# Designing a minibinder against an ADF-H domain-containing protein

Target, an ADF-H domain-containing protein: MASGVAVDDVCGKEFTVLVRSTPRKYRAIIFKLSDDLSSVCVEKTLPSSNITKCTAQEDWKKFVSELPQNDCRFAVYDFEYQTSEGVSKNRIIFVLWSPESAKIKSKMLYSSSREALVQKLNGVQKEIQATDQDEIEFHNVYQQVVASATHK

Starting minibinder: QEFVKFSSEHREEAFIFFVKKYKDDFEESEIDFIRAVFRNEKIFYRLLRILVKTDKEQKEYYEKIEKLLQ

Backbone model:
Amino acid sequence: MASGVAVDDVCGKEFTVLVRSTPRKYRAIIFKLSDDLSSVCVEKTLPSSNITKCTAQEDWKKFVSELPQNDCRFAVYDFEYQTSEGVSKNRIIFVLWSPESAKIKSKMLYSSSREALVQKLNGVQKEIQATDQDEIEFHNVYQQVVASATHK
Amino acid sequence: QEFVKFSSEHREEAFIFFVKKYKDDFEESEIDFIRAVFRNEKIFYRLLRILVKTDKEQKEYYEKIEKLLQ
Repeated sequence: MASGVAVDDVCGKEFTVLVRSTPRKYRAIIFKLSDDLSSVCVEKTLPSSNITKCTAQEDWKKFVSELPQNDCRFAVYDFEYQTSEGVSKNRIIFVLWSPESAKIKSKMLYSSSREALVQKLNGVQKEIQATDQDEIEFHNVYQQVVASATHK
Repeated sequence: QEFVKFSSEHREEAFIFFVKKYKDDFEESEIDFIRAVFRNEKIFYRLLRILVKTDKEQKEYYEKIEKLLQ
């Protein structure tokens, strides 16, 4: 039932770098479909906050600014949040970005290829989908991540 | 049994509606792929949430289908 889209080995390799690097190297990895639509590949990586020196919200805004307004993307993001006790935590989240103005074929291919990619990303803790700036906004995503993590 | 048939019929109707609207965005050889997407319930629900935001002309139709399949 998958779209028949392959997953480039680099996707899993870069994800392993994200989850295992000490100190953290990447804040995010952005994936896209290849130009011929046959595979998922790595488009770019974004540096972690120990490099950027930005707040969690500032880094998130930078990440969102890298998402195209007229095409879809997948991403993994090392999302920072604080518990009600003030303890800082991170969650590795998977993002399906499917903006309103993306081509319908792109929306369909990304929607149908999501499971194939996630299966290669061992350690994703939360999956989110966003179609516009309101849905991808920091506080909306924060609420979803915190809700899913209340049982730690 | 009847619920499964009812759900399947709504997805088939949505498939026909989608192809009628978007056939020029796909190659003829891709129609079977589109059909398979609409027959996969998990992928269909994911796509339905996107379609509600994409096609204002058909928004009410997709919202109606989403509601019936809850």

Every complex described here, and every verdict on binding, comes from computer modelling; nothing has been measured in a laboratory.

## K53->R

The starting design serves as the first reference. In one of its loops, the binder's K53 packs against the target's T131 and forms salt bridges with D132 and E135. What happens if this lysine becomes arginine, another long, positively charged residue?

Very little: predicted binding is about the same, and the reference stays as it is. R53 still packs on T131 and keeps its salt bridge with E135, though the one with D132 is gone. The likely reason for the small effect is that the positive charge is preserved beside an acidic part of the target.

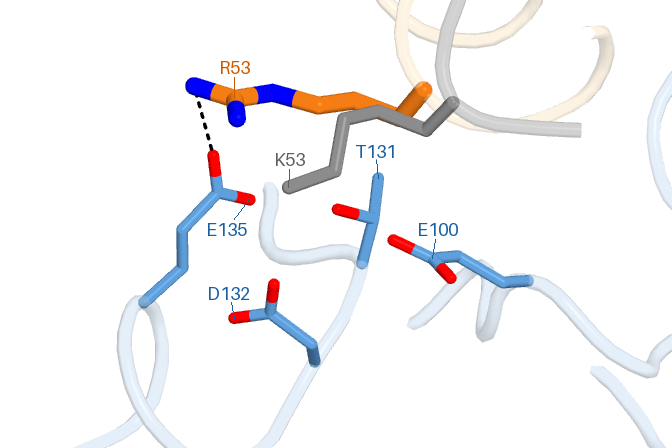
Close-up of K53->R, with the old side chain in gray, the new one in orange and the target's E100, T131, D132 and E135 in blue. Here and below, any dashes link polar atoms that lie close in one sampled model; the discussion ignores those that don't recur across predictions.

## D25->T

Binder residue D25 sits in helix 1 and packs against the target's I104. Does it matter if this charged residue is replaced by threonine, which is neutral?

Hardly at all, according to the model. The mutant is predicted to bind about as well as the reference, which is kept. T25 only grazes I104. Elsewhere, the binder's T54 leaves K107 for E100 and T131, K56 reaches E100, and K53 loses its salt bridge with D132. A charge next to a hydrophobic isoleucine probably contributes little, so losing it costs little.

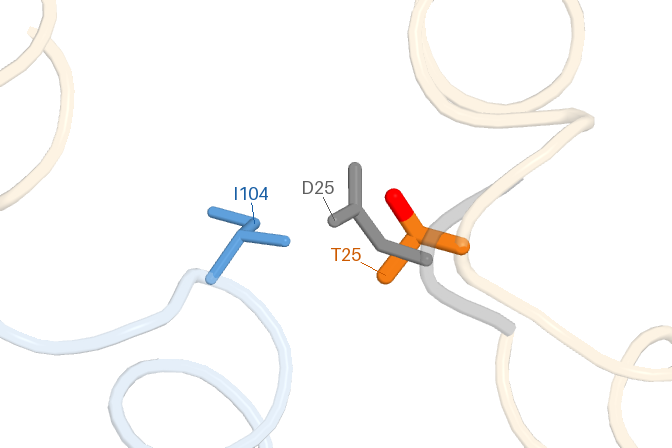
Close-up of D25->T, with the target's I104.

## F26->L and R46->Q

This mutant carries two mutations. F26, in a loop, packs on the target's I104, K105 and M108. R46, in helix 3, packs on L96, S111 and R114, hydrogen-bonds through its side chain to the backbone of S111, and forms a salt bridge with E115, despite lying near the like-charged R114. Can leucine and glutamine take over these roles?

The pair is predicted to impair binding severely, and neither mutation is carried forward. The model finds no placement reliable enough for the new contacts to be read. Leucine lacks the aromatic ring and glutamine lacks the charge, so either loss could plausibly contribute, but this mutant cannot separate them.

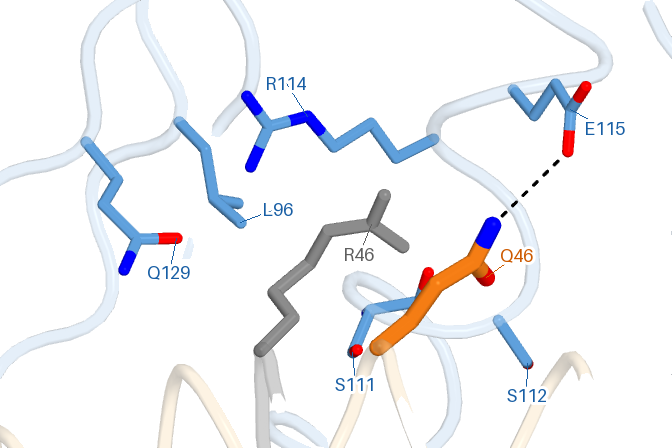
Close-up of R46->Q, with the target's L96, S111, S112, R114, E115 and Q129.

## F26->W and N40->F

Here F26, packed on the target's I104, K105 and M108, becomes the larger aromatic tryptophan. At the same time N40, a loop residue packed on the target's M1, becomes phenylalanine. Does more aromatic surface help?

No: predicted binding is far worse, and the reference remains unchanged. Once again the modelled complex is too uncertain to show what W26 or F40 touches. Both new side chains are bulkier than the old ones, which may make them hard to fit, but the blame cannot be assigned to either one.

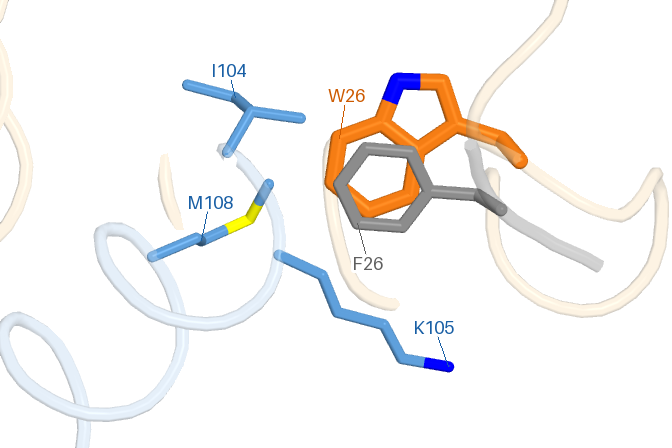
Close-up of F26->W, with the target's I104, K105 and M108.

## F33->I and K53->F

F33 lies in helix 2 and packs on the target's S3, M108, L109 and S112. K53 is the loop lysine that contacts T131 and pairs with D132 and E135. What if the first becomes isoleucine and the second phenylalanine?

Together they are predicted to impair binding by a wide margin, so the reference stands. No trustworthy set of contacts emerges for I33 or F53. The second mutation removes a positive charge facing two acidic residues, a plausible part of the problem, although the effect of I33 alone remains unknown.

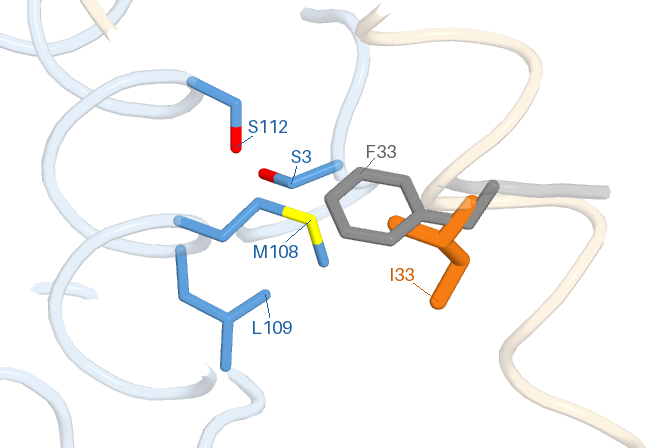
Close-up of F33->I, with the target's S3, M108, L109 and S112.

## I50->Y

In helix 3, the binder's I50 packs on the target's S98, K107 and Q129. Tyrosine is larger and adds a hydroxyl group. Is that a useful exchange here?

The mutant is predicted to impair binding, and isoleucine is retained. Y50 does make new contacts: it packs on E100, K107 and T131, and hydrogen-bonds to K107 and to the backbone of E100. But packing on S98 and Q129 disappears, the binder's L47 loses M108, and T54 trades K107 for E100. The bulkier side chain probably disturbs its neighbours more than its added polar contacts repay.

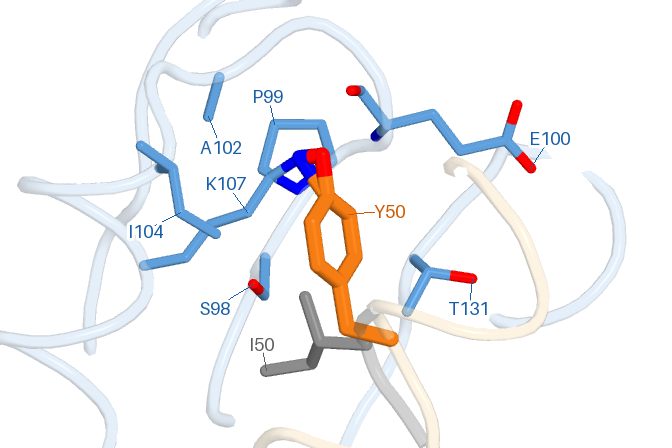
Close-up of I50->Y, with the target's S98, P99, E100, A102, I104, K107 and T131.

## E30->Q

The binder's E30, in helix 2, forms a salt bridge with the target's K105. How much does binding depend on that charge, if glutamine takes its place?

Not noticeably in this setting: the prediction is roughly level with the reference, which does not change. Q30 has only slight contact with K105. R46 also loses its packing on L96, and T54 its packing on K107. Glutamine is neutral and cannot form the salt bridge, so that interaction seems to add little to this version of the binder.

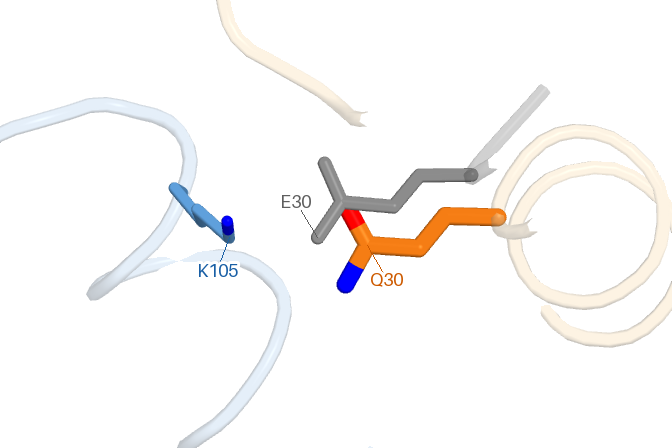
Close-up of E30->Q, with the target's K105.

## N40->D

N40 returns to the test, this time alone. In the reference, this loop residue packs on the target's M1. What does aspartate, similar in size but negatively charged, do instead?

This mutant is predicted to improve binding greatly, and it becomes the new reference, with D40 carried forward. The side chain of D40 hydrogen-bonds to the backbone of M1. T54 now packs on E100 and T131 rather than K107, while K53 loses its salt bridge with D132. The acidic side chain may suit this polar contact better, though one hydrogen bond hardly explains so large a gain.

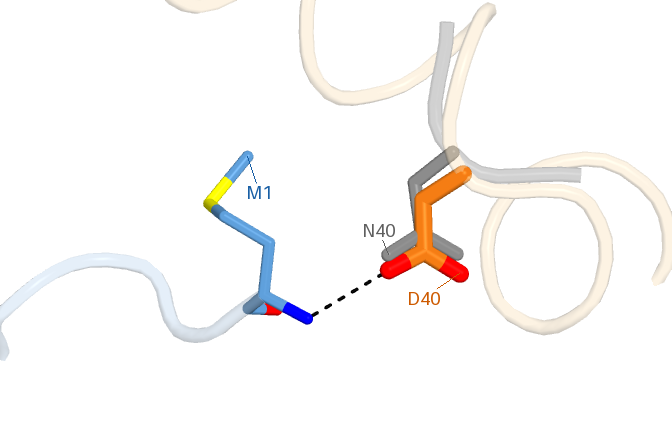
Close-up of N40->D, with the target's M1.

## F33->S and I43->S

Two hydrophobic residues become small and polar in this mutant. F33, in helix 2, packs on the target's S3, M108, L109 and S112; I43, in helix 3, packs on S112. Can the interface afford to give up both?

It can, and the pair is predicted to improve binding. S33 and S43 join D40 in the new reference. The side chain of S33 hydrogen-bonds to the backbone of S3, while S43 has no lasting contact with the target. Around them, D25 gains a backbone hydrogen bond to K105, E30 packs on L109, and V37 moves from M108 to S112. D25 and F26 both leave I104. Small polar side chains probably suit the serines nearby, but the gain belongs to the pair, not to either mutation.

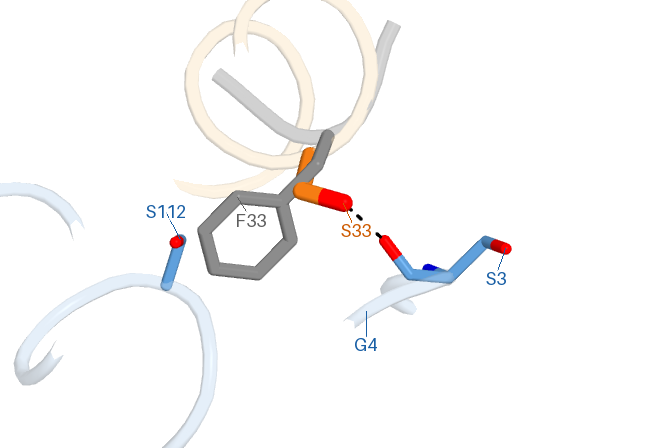
Close-up of F33->S, with the old binder laid onto the new pose and the target's S3, G4 and S112.

## F26->L and S33->L

In the current reference, F26 packs on the target's K105, M108 and L109, and S33 hydrogen-bonds to the backbone of S3. Both now become leucine. Would two flexible hydrophobic side chains serve as well?

They do not: the drop in predicted binding is large, and the reference keeps F26 and S33. L26 retains only a faint contact with K105, and L33 packs on G4 without the hydrogen bond to S3. New packing by Y22 on M108, L47 on S111 and L51 on I104 does not make up for this. Lost aromatic packing and lost polar contact are both reasonable suspects.

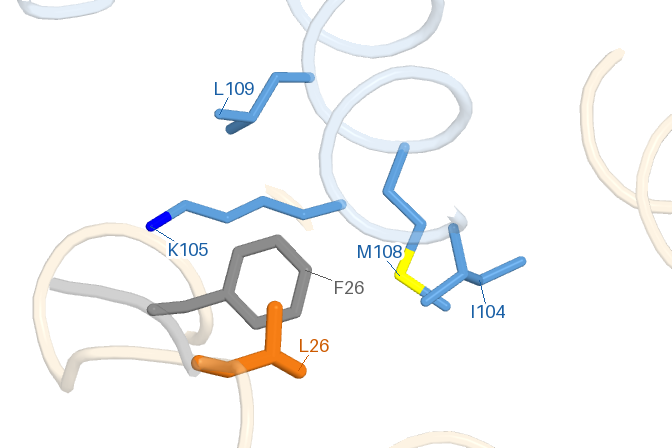
Close-up of F26->L, with the target's I104, K105, M108 and L109.

## S33->L and V37->I

S33 again becomes leucine, now alongside a mutation one turn further along helix 2: V37, which packs on the target's S112, becomes isoleucine. Does added hydrophobic bulk on this helix pay off?

The model says it is strongly harmful, and neither mutation is kept. L33 packs on S3 but loses the hydrogen bond to its backbone. I37 touches both M108 and S112. D25 and F26 regain I104 and I50 reaches T131, while D25 gives up its backbone hydrogen bond to K105 and E30 its packing on L109. Extra packing evidently does not guarantee better predicted binding, and the two mutations cannot be judged separately here.

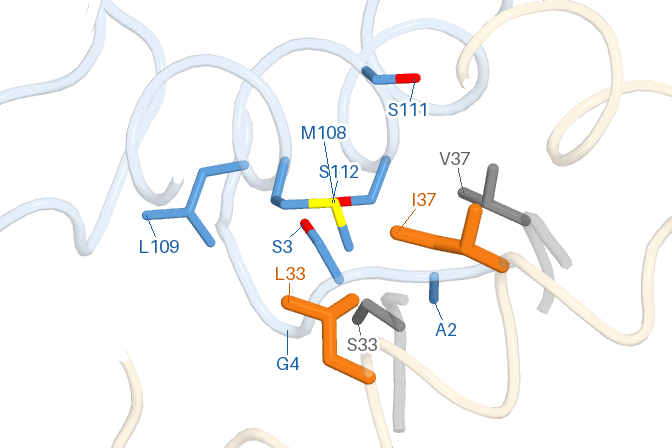
Close-up of S33->L and V37->I, with the target's A2, S3, G4, M108, L109, S111 and S112.

## E30->D

E30 now does two things in the reference: it forms a salt bridge with the target's K105 and packs on L109. Aspartate has the same charge on a shorter side chain. Is the charge enough?

Apparently not, since the mutant is predicted to impair binding and E30 stays. D30 keeps the salt bridge but loses L109. D25 and F26 pack on I104 again, and T54 hydrogen-bonds to K107, but D25 loses its backbone hydrogen bond to K105 and K53 its hydrogen bond to T131. The shorter side chain probably cannot hold both of glutamate's contacts.

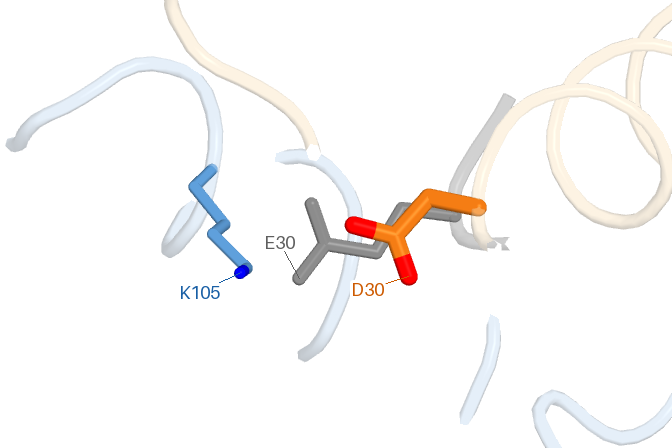
Close-up of E30->D, with the old binder laid onto the new pose and the target's K105.

## V37->I and S43->V

V37 packs on the target's S112, while S43 makes no steady contact with the target. What if V37 becomes isoleucine and S43 becomes valine, filling more space on two helices?

Predicted binding falls sharply, leaving the reference in place. The binder settles in a shifted pose. I37 packs on M108 and S112, and V43 also packs on S112. D25 and F26 gain I104 and R46 gains L96, but the backbone hydrogen bond from D25 to K105, the packing of E30 on L109 and the salt bridge from R46 to E127 all vanish. The added bulk may force the shift, though either mutation could be responsible.

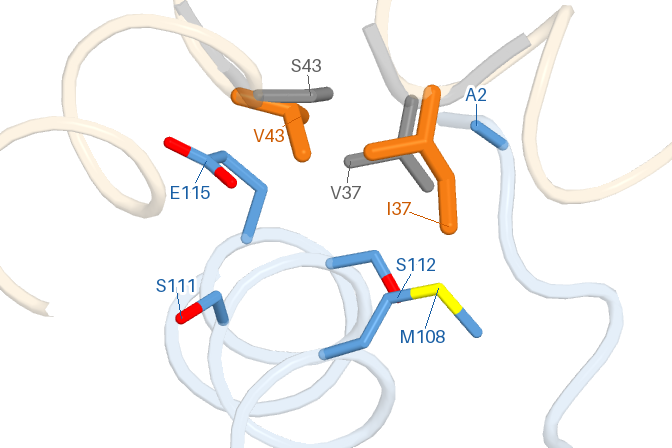
Close-up of V37->I and S43->V, with the old binder laid onto the new pose and the target's A2, M108, S111, S112 and E115.

## S43->V

Now S43->V is made alone. The serine has no steady target contact, so is there room for a hydrophobic side chain that could create one?

V43 does pack on S112, yet the mutant is predicted to impair binding, and S43 is retained. The pose shifts again. D25 and F26 gain I104 and V37 gains M108, while F18 loses M108, D25 its backbone hydrogen bond to K105, and E30 its packing on L109. A hydrophobic side chain against a polar serine is probably a poor return for those losses.

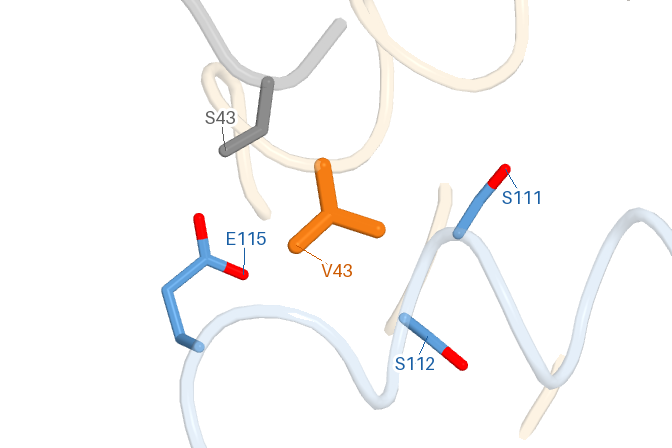
Close-up of S43->V, with the target's S111, S112 and E115.

## V37->I

The other half of that pair is also tested alone. V37 packs on the target's S112, and isoleucine is only slightly larger. Can so modest a mutation matter?

It can: the mutant is predicted to bind far less well, and the reference keeps valine. The contacts do not explain why. I37 still packs on S112 and adds S111, while S33 gains packing on S3.

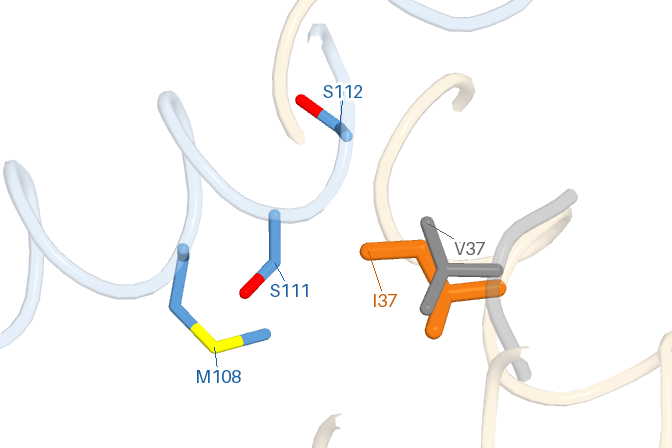
Close-up of V37->I, with the target's M108, S111 and S112.

## L47->I and I50->H

These two residues share helix 3. L47 packs on the target's M108, and I50 on S98, K107 and Q129. What follows when L47 becomes isoleucine and I50 becomes histidine?

A large predicted loss of binding follows, and both original residues stay. The model cannot place the mutant with confidence, so its contacts remain unknown. Histidine is more polar than isoleucine and may pack less well, but the share of each mutation is unresolved.

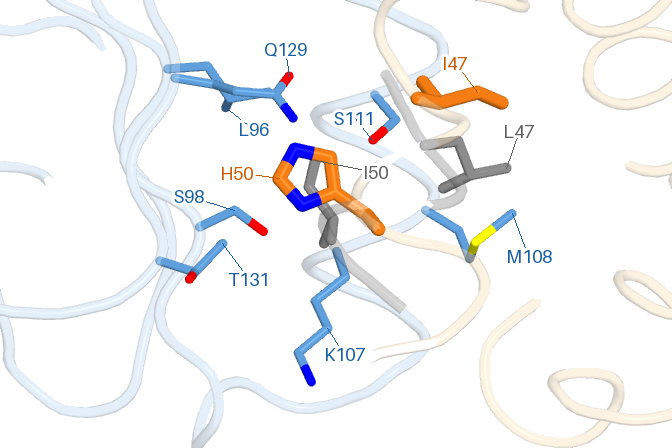
Close-up of I50->H and L47->I, with the mutant laid onto the earlier design's pose and the target's L96, S98, K107, M108, S111, Q129 and T131.

## E30->D and S43->V

Two mutations already seen singly now meet. E30 pairs with the target's K105 and packs on L109; S43 has no steady contact. Do D30 and V43 offset each other's weaknesses?

They do not, and the predicted loss is large. The reference is untouched. D30 stays on K105 and keeps the salt bridge, but not L109, while V43 packs on S112. K42 gains a salt bridge with E115, and D25 and F26 gain I104. Against that, V37 loses S112, and the backbone hydrogen bonds from D25 to K105 and from R46 to Q129 disappear. As each mutation is unfavorable alone, their harm probably adds up.

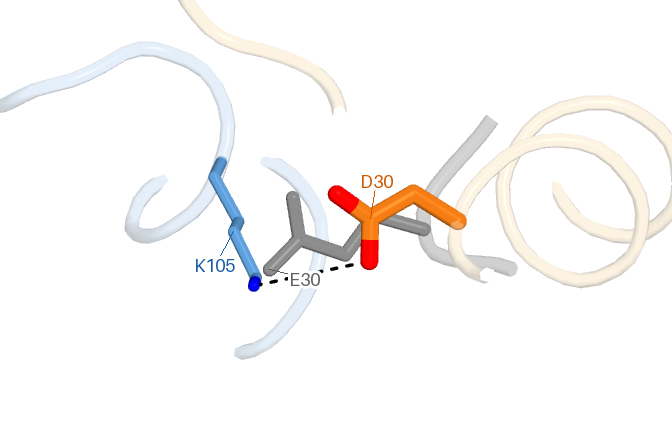
Close-up of E30->D, with the old binder laid onto the new pose and the target's K105.

## I34->A

I34, in helix 2, packs on the target's M108. Alanine is also hydrophobic but much smaller. Is that enough side chain?

The prediction is a severe loss, so isoleucine remains. A34 still touches M108, but the pose shifts: F18 loses M108, F26 loses K105, and D25 loses its backbone hydrogen bond to K105. D25 and F26 move onto I104, and E30 packs on K105. Alanine probably leaves too little hydrophobic surface against the methionine.

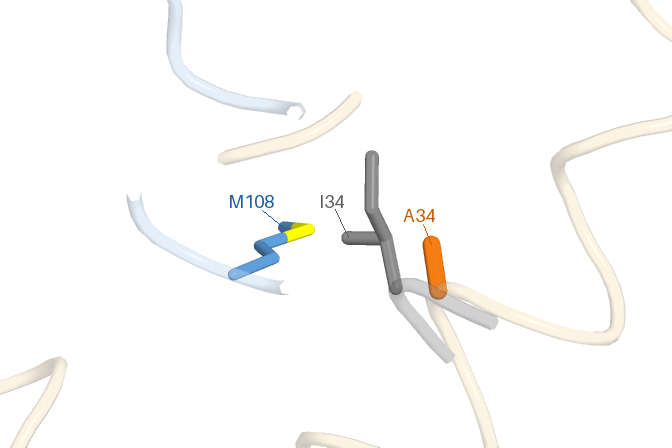
Close-up of I34->A, with the old binder laid onto the new pose and the target's M108.

## S33->L

Finally, S33->L stands alone. The serine's side chain hydrogen-bonds to the backbone of the target's S3. Can leucine's hydrophobic packing replace that?

Predicted binding is far worse, and S33 is kept. L33 packs on S3 and M108, D25 and F26 gain I104, and V37 gains M108. Lost are the S33 hydrogen bond, the backbone hydrogen bonds from D25 to K105 and from R46 to Q129, and the packing of E30 on L109. Leucine cannot make the serine's polar contact, which probably matters here.

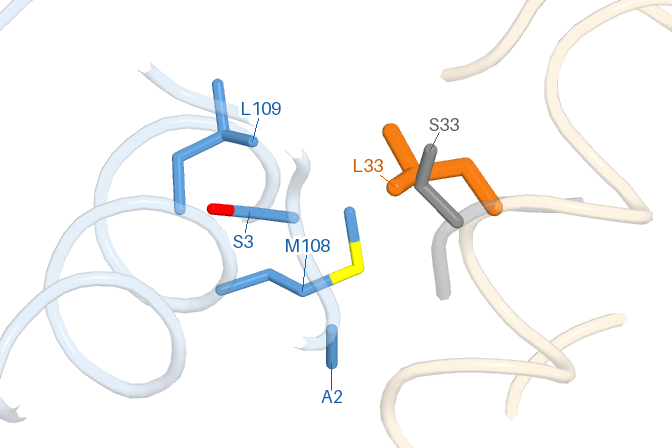
Close-up of S33->L, with the old binder laid onto the new pose and the target's A2, S3, M108 and L109.

## Which design comes out ahead?

The best design is the reference carrying N40->D, F33->S and I43->S. It is predicted to bind far better than the starting design, and its interface is modelled with confidence.

Final minibinder: QEFVKFSSEHREEAFIFFVKKYKDDFEESEIDSIRAVFRDEKSFYRLLRILVKTDKEQKEYYEKIEKLLQ

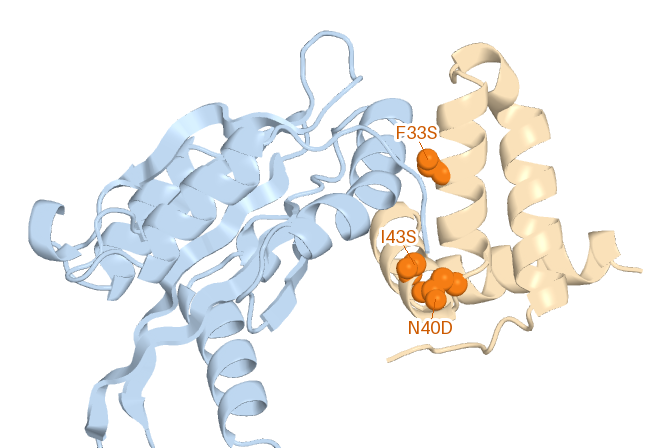
The whole final complex, with the target in pale blue, the binder in pale orange and the side chains that differ from the start as orange spheres.

## What does this target want from a binder?

The predictions favor a hydrophobic core around the target's I104, M108 and L109, supplied by the binder's F18, Y22, F26, I34 and L47. I34 needs more bulk than alanine offers. F26 and L47 look worth keeping, but their mutations were only tested in pairs, and F18 and Y22 were never changed.

Around that core, fit and polarity count. Position 40 favors aspartate, near M1. Position 33 favors serine over leucine, near S3. At position 43, serine is preferred to valine, even without a steady contact. Position 37 favors valine over isoleucine, for reasons the contacts leave open. I50 is a better choice than tyrosine, beside S98, K107 and Q129.

Charge helps where it meets its opposite, but not equally everywhere. At position 53, near D132, lysine and arginine are about equal. At position 30, facing K105, glutamate outperforms the shorter aspartate in the improved design, yet glutamine matched it in the starting one, so reach may matter as much as charge. R46 pairs with acidic residues, but its own importance was never isolated.

What the predictions advise against is adding hydrophobic bulk on helices 2 and 3 simply to gain contacts. Several mutants here touch more of the target in places and are still predicted to bind less well.